# Shaping a nanobody for a CdiI immunity protein

How can a binder cover greasy side chains while accommodating the charged groups beside them? That is the problem posed by a largely helical site on a CdiI immunity protein domain-containing protein from Gammaproteobacteria. Every structure and binding outcome here comes from prediction, and none from measurement.

Target sequence: MESYKLIKSVLGGIYGAQLGLDDEEAIAAFRKDLQHEPFRKGIETELKKAFGDESLSWEKLMDDCEVSFFETEEEAKSVAKEFLWDVVFPAD

Starting nanobody: AVQLQASGGGFVQPGGSLRLSCAASGFTFRLDSMGWFRQAPGKEREFVSYILGSTGFIYYADSVKGRFTISRDNSKNTVYLQMNSLRAEDTATYYCAKEVIVLTPGLLYVTLYWGQGTQVTVSS

Backbone model:
């Protein structure tokens, strides 16, 4: 059972530090991919699970995907919310 | 200009395999979605598969799921379609496409150049 594979693919494939995208470029690339319904539905499902999953370490996940190092889980989760949740589920 | 060149078609018996290739030029390959469509005589062009550039997310039409595999090689600017367990109903001209977008059920955008197709014929 592979947990959160779509989230990992976004973190590593879009937000990975080695890719050279700034934040605006990365968010735009993510939004382009979100136009694809099967991908968007998959990401929505994973995000709803991940943000309620007490066993998930965002600090470890972001580091493992080479996004960034965070000193605290709270900081890592806040950045993850900005880069993932807020893009997929904008407040309106 | 965007150029897409599909190849690898041929004649094959039912249950056989073929691998299609699509060489791409004229755009930044790594970030673009790529896909395959097919058209049988007398039928409308139908979606087969796509792969997103940035995340590598893959989606298949139900009719080919489990039998076909899409992949890409960014170093060669090439997308592939490995077709296994071929059936007579897979007979069609296969086309490679750029920027394949799948929206709400039943709607598909293709905003691209179509390369020349490659013929796949599955017959006893």
């Amino acid at each position: 059972m592979e947990s959160y594979k779509l989230i990992k693919s976004v973190l590593g494939g879009i937000y990975g530090a080695q890719l050279g995208l700034d934040d605006e470029e990365a968010i735009a690339a993510f939004r382009k991919d979100l136009q694809h319904e099967p991908f968007r539905k998959g990401i929505e499902t994973e995000l709803k699970k991940a943000f309620g999953d007490e066993s998930l370490s965002w600090e470890k996940l972001m580091d493992d995907c080479e996004v960034s190092f965070f000193e605290t889980e709270e900081e890592a989760k806040s950045v993850a919310k900005e880069f993932l949740w807020d893009v997929v589920f904008p407040a309106d | 200009a965007v150029q897409l060149q599909a190849s690898g078609g041929g004649f094959v018996q039912p249950g056989g395999s073929l691998r299609l290739s699509c060489a791409a030029s004229g755009f930044t390959f790594r970030l673009d979605s790529m896909g395959w469509f097919r058209q049988a005589p007398g039928k409308e062009r139908e979606f087969v598969s796509y792969i997103l550039g940035s995340t590598g997310f893959i989606y298949y039409a139900d009719s080919v799921k489990g039998r076909f595999t899409i992949s890409r090689d960014n170093s060669k600017n090439t997308v592939y379609l490995q077709m296994n367990s071929l059936r007579a109903e897979d007979t069609a001209t296969y086309y490679c496409a750029k920027e394949v977008i799948v929206l709400t059920p039943g709607l598909l955008y293709v905003t691209l150049y179509w390369g020349q197709g490659t013929q796949v014929t599955v017959s006893s």

Numbering is sequential along each chain, not by an antibody scheme. Residues belong to the binder unless marked as the target's. Each candidate is made from and compared with the template, the best design so far.

## S33D and T55V

Q: The starting nanobody has no reliable placement on the target. What do S33D in CDR1 and T55V in CDR2 do?

A: Predicted binding is improved. V55 nestles among target S9, V10, I14 and F39, a mostly nonpolar patch that plausibly prefers a methyl to threonine's hydroxyl. Binder D33 hydrogen-bonds to target H36, despite the like charge of target D33 nearby. Neither edit can be credited alone, and both enter the template.

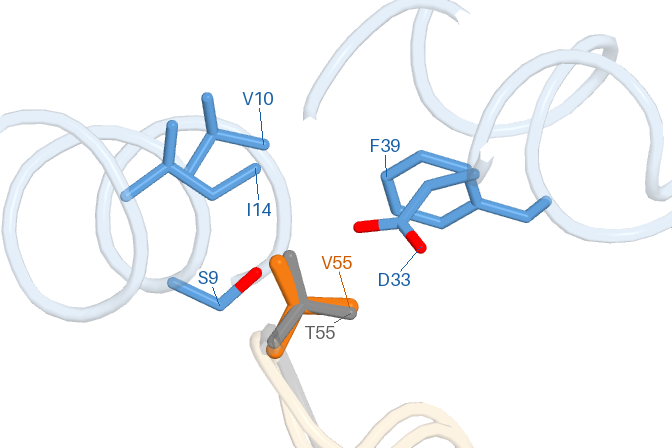
T55V among target S9, V10, I14, D33 and F39, with the old side chain gray, the new one orange and target residues blue. In every panel, a dashed line is a polar contact in that particular model; a bond that most other predictions lack is treated as absent in the text.

## D33Q and Y59F

Q: What follows from neutralizing an acid with D33Q and removing a CDR2 hydroxyl with Y59F?

A: The candidate is less likely to bind, by the model. Binder D33 bonds to target H36 and Y59 rests against target P38 in the template, but the edited nanobody cannot be placed with confidence. Either edit could be responsible, and neither is kept.

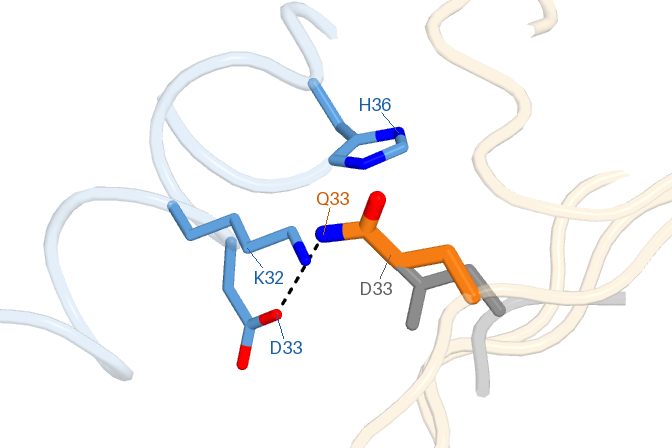
D33Q beside target K32, D33 and H36.

## M34D, Y50L and T104P

Q: How do M34D in CDR1, Y50L in CDR2 and T104P in CDR3 fare?

A: They improve predicted binding and are carried forward. Position 34 has no lasting contact before or after, position 50 stays against target H36, and position 104 trades a glancing contact with target E37 for one with target E25.

The gain may come from a shift in pose. Y59 takes over from binder D33 in hydrogen-bonding to target H36, while I101 moves from target Q35 and H36 to target K32.

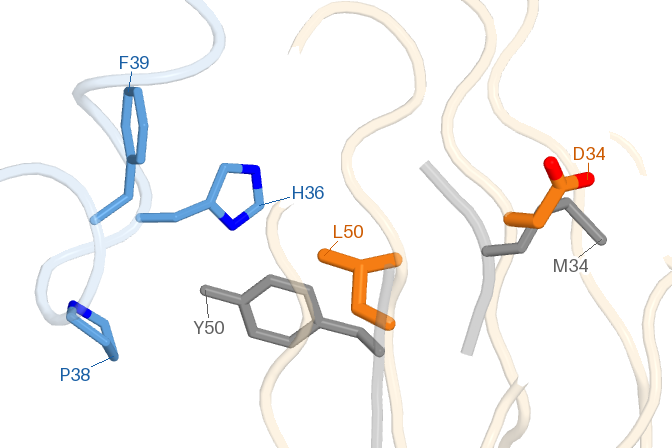
Y50L and M34D with target H36, P38 and F39.

## D33P

Q: What happens when D33P puts a proline in CDR1?

A: Predicted binding is greatly reduced, so the template stands. Binder D33 forms a salt bridge with target K32, whereas proline makes no lasting contact. The pose shifts, separating Y59 from target H36 and S54 from target I14, and a new backbone hydrogen bond from V102 to target E37 does not compensate. Both lost charge and a constrained backbone may matter.

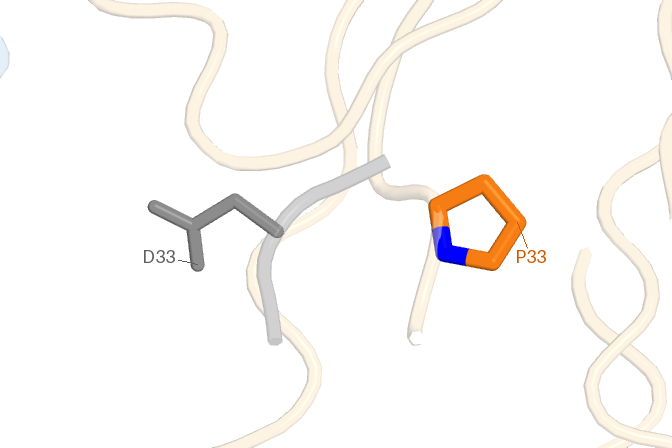
D33P, with the old binder laid onto the new pose and no target residue near enough to draw.

## L31Y, Y59F and L103Y

Q: What comes of combining L31Y in CDR1, Y59F in CDR2 and L103Y in CDR3?

A: The model rates this candidate far less likely to bind, and it is dropped. Position 31 firms up its contact with target L21 as position 103 loosens its own. F59 still lies against target H36 and P38 but cannot hydrogen-bond to the histidine, which may be part of the cost.

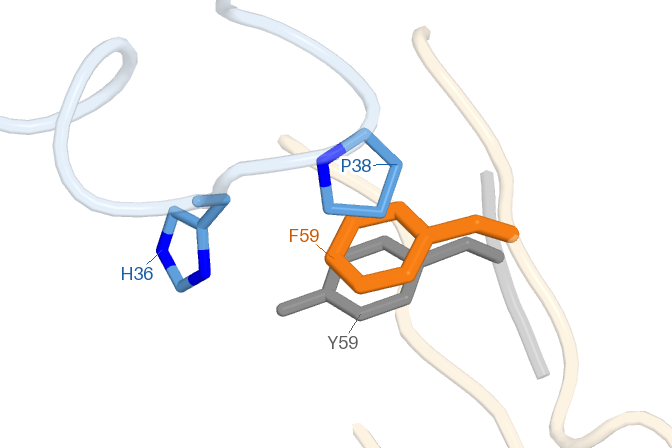
Y59F beside target H36 and P38.

## D33Q, S54N and I101D

Q: How does the template respond to the polar edits D33Q, S54N and I101D?

A: Predicted binding is sharply reduced, and none is kept. Q33 hydrogen-bonds to target D33 and H36 but gives up the salt bridge to target K32. N54 meets target G13 instead of target I14 and D33, and D101 only grazes target K32, which isoleucine leaned on. The new hydrogen bonds apparently cannot repay these losses.

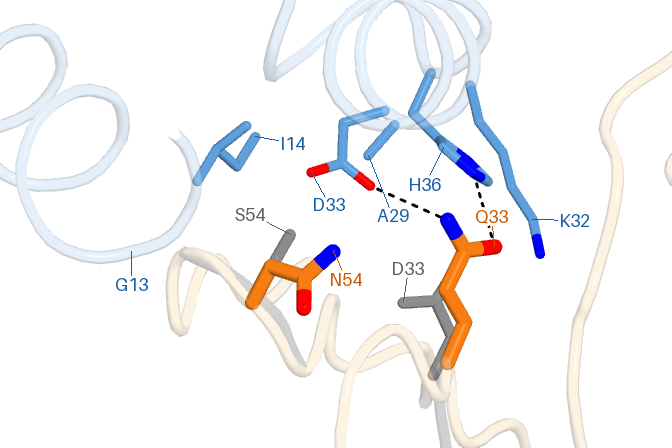
D33Q and S54N with target G13, I14, A29, K32, D33 and H36.

## S54Q, V55H and I101W

Q: What is the effect of enlarging side chains through S54Q, V55H and I101W?

A: Binding becomes less likely in the model, so the template holds. Q54 loses serine's contact with target I14 and its hydrogen bond to target D33. H55 bonds to that acid but leaves target V10. W101 stays on target K32, while L103 parts from target L21. Larger polar groups may fit the nonpolar patch less snugly.

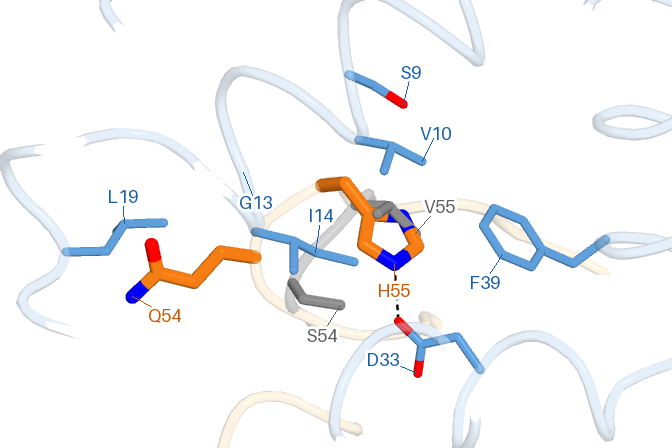
V55H and S54Q with target S9, V10, G13, I14, L19, D33 and F39.

## R30Y and D33Y

Q: What if R30Y and D33Y exchange CDR1 charges for aromatic rings?

A: Predicted binding is much reduced, with no dependable pose, and both are discarded. R30 has no steady partner in the template, so losing binder D33's salt bridge to target K32 is the likelier cause, though it is not isolated.

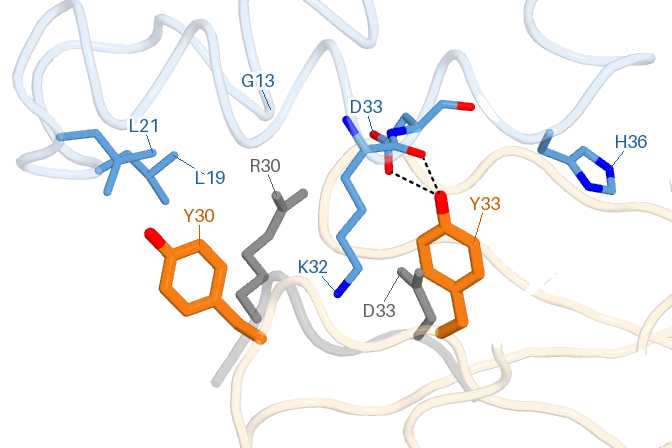
D33Y and R30Y with target G13, L19, L21, K32, D33 and H36.

## L31I, F57H and Y59Q

Q: Where do L31I, F57H and Y59Q take the design?

A: It becomes far less likely to bind, by the model, and is set aside. In the template, L31 only skims the target, while F57 covers target L6, P38 and F39 and Y59 engages target H36 and P38. No trustworthy pose remains, perhaps because the smaller, more polar replacements cannot cover that surface.

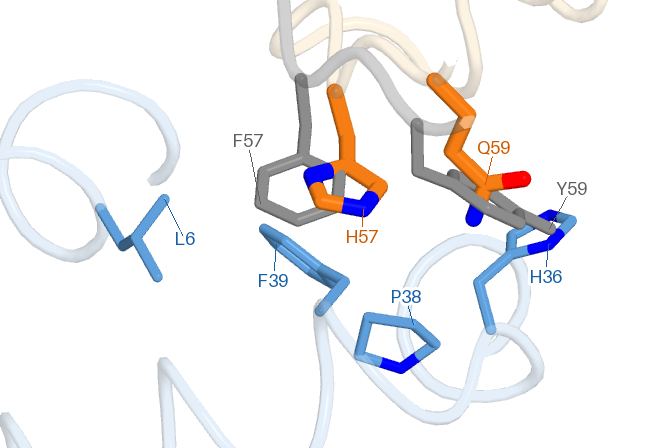
F57H and Y59Q with target L6, H36, P38 and F39.

## V55N

Q: What does V55N do by itself?

A: It greatly reduces predicted binding, so valine stays. Valine sits among target S9, V10, I14 and F39, whereas asparagine leaves the placement uncertain. Burying an amide there probably strips away water without offering enough hydrogen bonds in return.

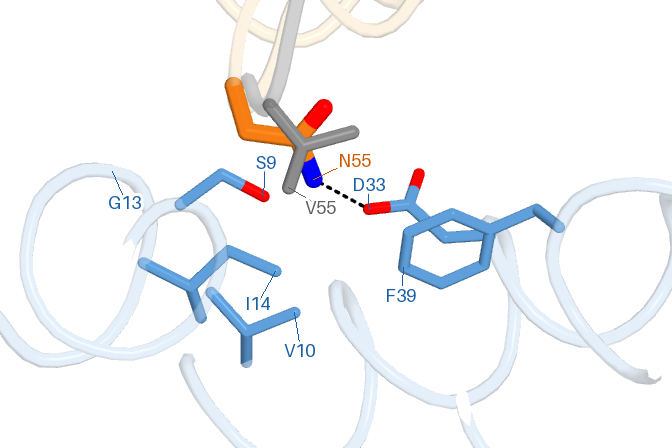
V55N with target S9, V10, G13, I14, D33 and F39.

## L31A, V55R and I101Q

Q: How does a candidate with L31A, V55R and I101Q compare?

A: It is much less likely to bind in the model, finds no settled pose and is not kept. Arginine seems too long and charged for valine's nonpolar niche. Replacing I101 beside target K32 or trimming the peripheral L31 may also contribute.

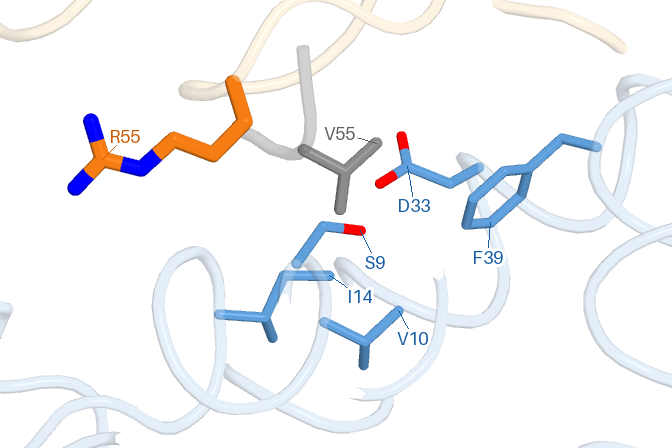
V55R laid onto the earlier design's pose, with target S9, V10, I14, D33 and F39.

## F57L and I101E

Q: What results from pairing F57L with I101E?

A: Predicted binding is steeply reduced, and the template is retained. The edits remove the ring against target L6, P38 and F39 and the hydrocarbon against target K32. Glutamate could in principle pair with that lysine, but no reliable pose emerges, and the two effects cannot be separated.

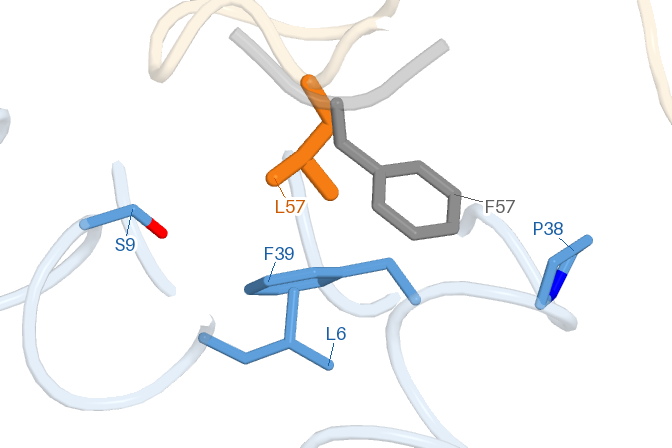
F57L with target L6, S9, P38 and F39.

## L52Y

Q: How does L52Y in CDR2 turn out?

A: The model finds binding far less likely, so leucine remains. L52 fits against target D33, H36 and F39, while the tyrosine candidate has no clear placement. A larger, rigid ring may crowd this central spot.

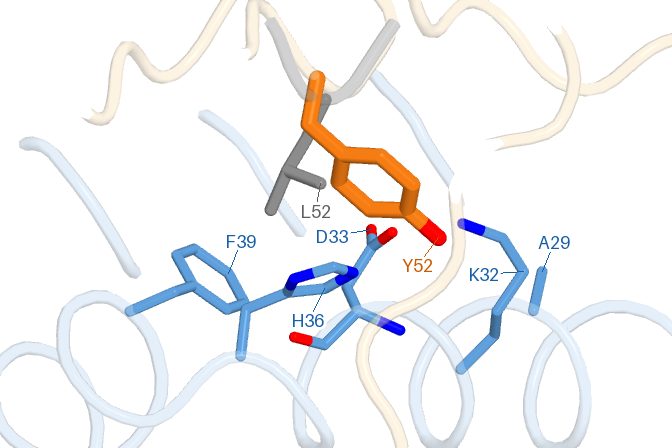
L52Y laid onto the earlier design's pose, with target A29, K32, D33, H36 and F39.

## Y59F

Q: What happens with Y59F alone?

A: Predicted binding is greatly reduced, and tyrosine is kept. The ring still meets target H36 and P38, but its hydrogen bond to the histidine is gone. L50 also loses target H36, L52 loses target F39 and L108 loses target A28. In this template, the hydroxyl may help align the wider interface.

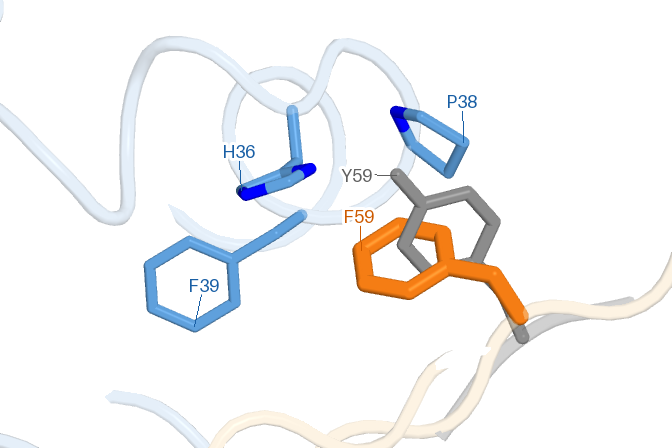
Y59F with target H36, P38 and F39.

## F57Y

Q: And what of adding a hydroxyl with F57Y?

A: This candidate is far less likely to bind, by the model, and is dropped. Both rings touch target L6, P38 and F39, so the contacts do not explain the result. The hydroxyl may be costly in nonpolar surroundings.

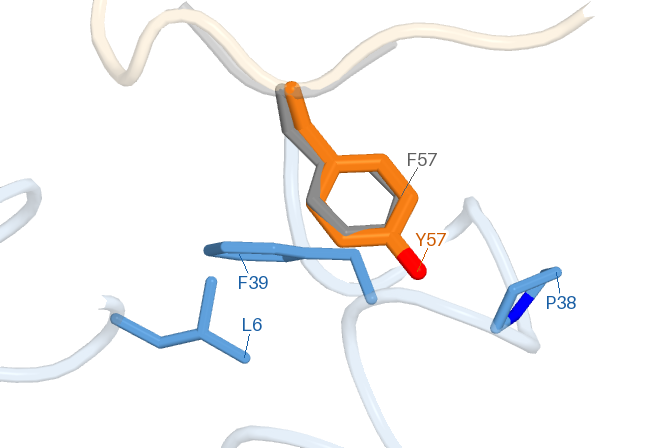
F57Y against target L6, P38 and F39.

## L103M and P104R

Q: What do the adjacent CDR3 edits L103M and P104R bring?

A: Predicted binding is reduced, and neither is adopted. Position 103 leaves target L21 to skim target Q35 and E37, and position 104 brushes target E37 instead of target E25. The pose shifts, taking Y59 off target H36 and I101 off target K32. This roughly reverses the earlier shift, which may explain the decline.

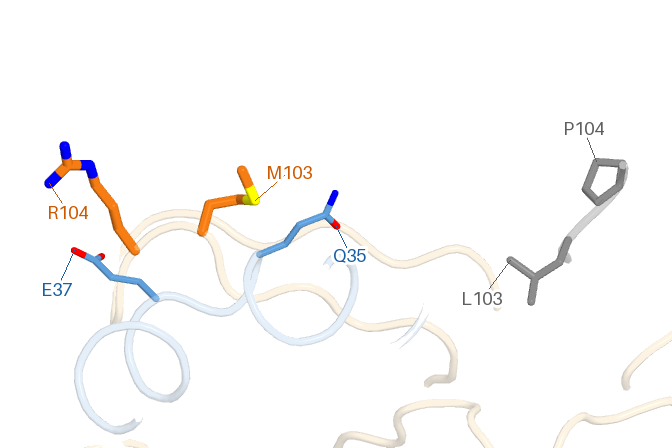
L103M and P104R near target Q35 and E37, with the old binder laid onto the new pose.

## L108T

Q: How does L108T, a smaller and more polar choice in CDR3, fare?

A: Predicted binding is improved, and this becomes the template. Threonine keeps leucine's contact with target A28. Elsewhere, E99 gains a hydrogen bond to target H36 and I101 reaches target A29, although L103 leaves target L21. The shorter side chain may let the loop settle differently.

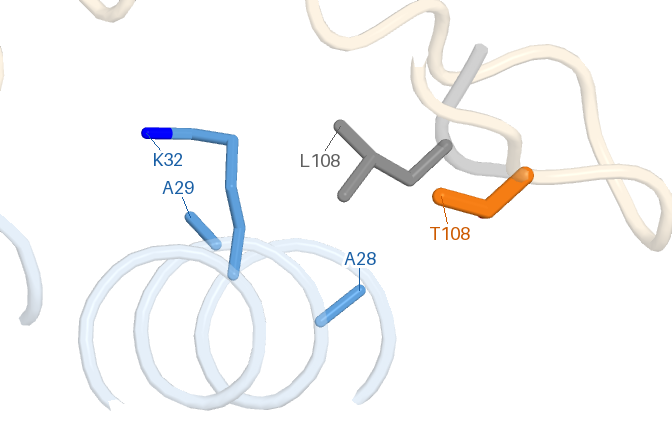
L108T with target A28, A29 and K32.

## F29S, L50Y and T111E

Q: What happens when L50Y joins F29S in CDR1 and T111E in CDR3?

A: The candidate is more likely to bind, by the model, and all three are kept. Positions 29 and 111 have no lasting target contact before or after, and Y50, like leucine, rests on target H36. L31 gains contact with target L21, but Y59 loses target H36, hydrogen bond included. These contacts do not clearly explain the gain.

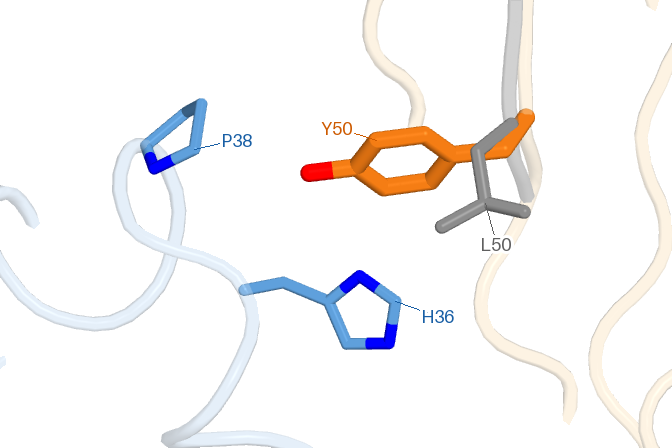
L50Y beside target H36 and P38.

## The resulting design

That last candidate is the best overall, with predicted binding greatly improved over the start and a confidently modelled interface. It carries F29S, S33D, M34D, T55V, T104P, L108T and T111E.

Final sequence: AVQLQASGGGFVQPGGSLRLSCAASGFTSRLDDDGWFRQAPGKEREFVSYILGSVGFIYYADSVKGRFTISRDNSKNTVYLQMNSLRAEDTATYYCAKEVIVLPPGLTYVELYWGQGTQVTVSS

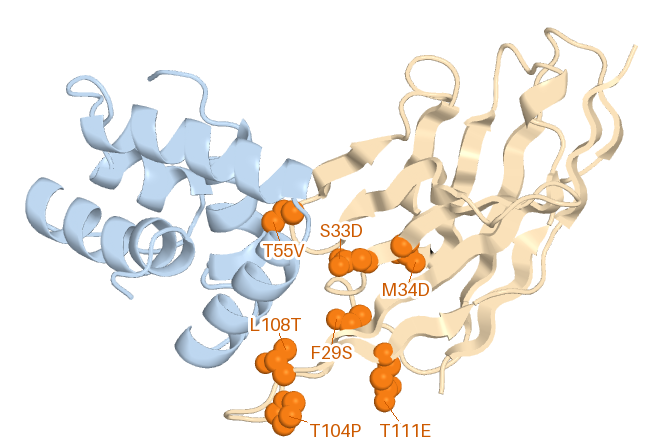
The whole final complex, with the target pale blue, the binder pale orange and side chains that differ from the start as orange spheres.

## What this target wants from a binder

The predictions favor a closely fitted nonpolar core in CDR2: compact V55 against target V10, I14 and F39, L52 against target H36 and F39, and the plain ring of F57 over target L6, P38 and F39. Alongside, small S54 hydrogen-bonds to target D33, and Y50 meets target H36. Tyrosine is favored over phenylalanine at 59, beside target P38, although its hydrogen bond is absent from the final design.

Around that core, the predictions favor aspartate at binder position 33, paired with target K32, since every candidate replacing it fares worse. Nonpolar I101 rests on the same lysine, though it is never edited alone, and threonine is preferred to leucine at 108, beside target A28.

The predictions argue against polar or charged side chains at 55, a bulky ring at 52, an added hydroxyl at 57, a missing hydroxyl at 59 and loss of the acid at 33.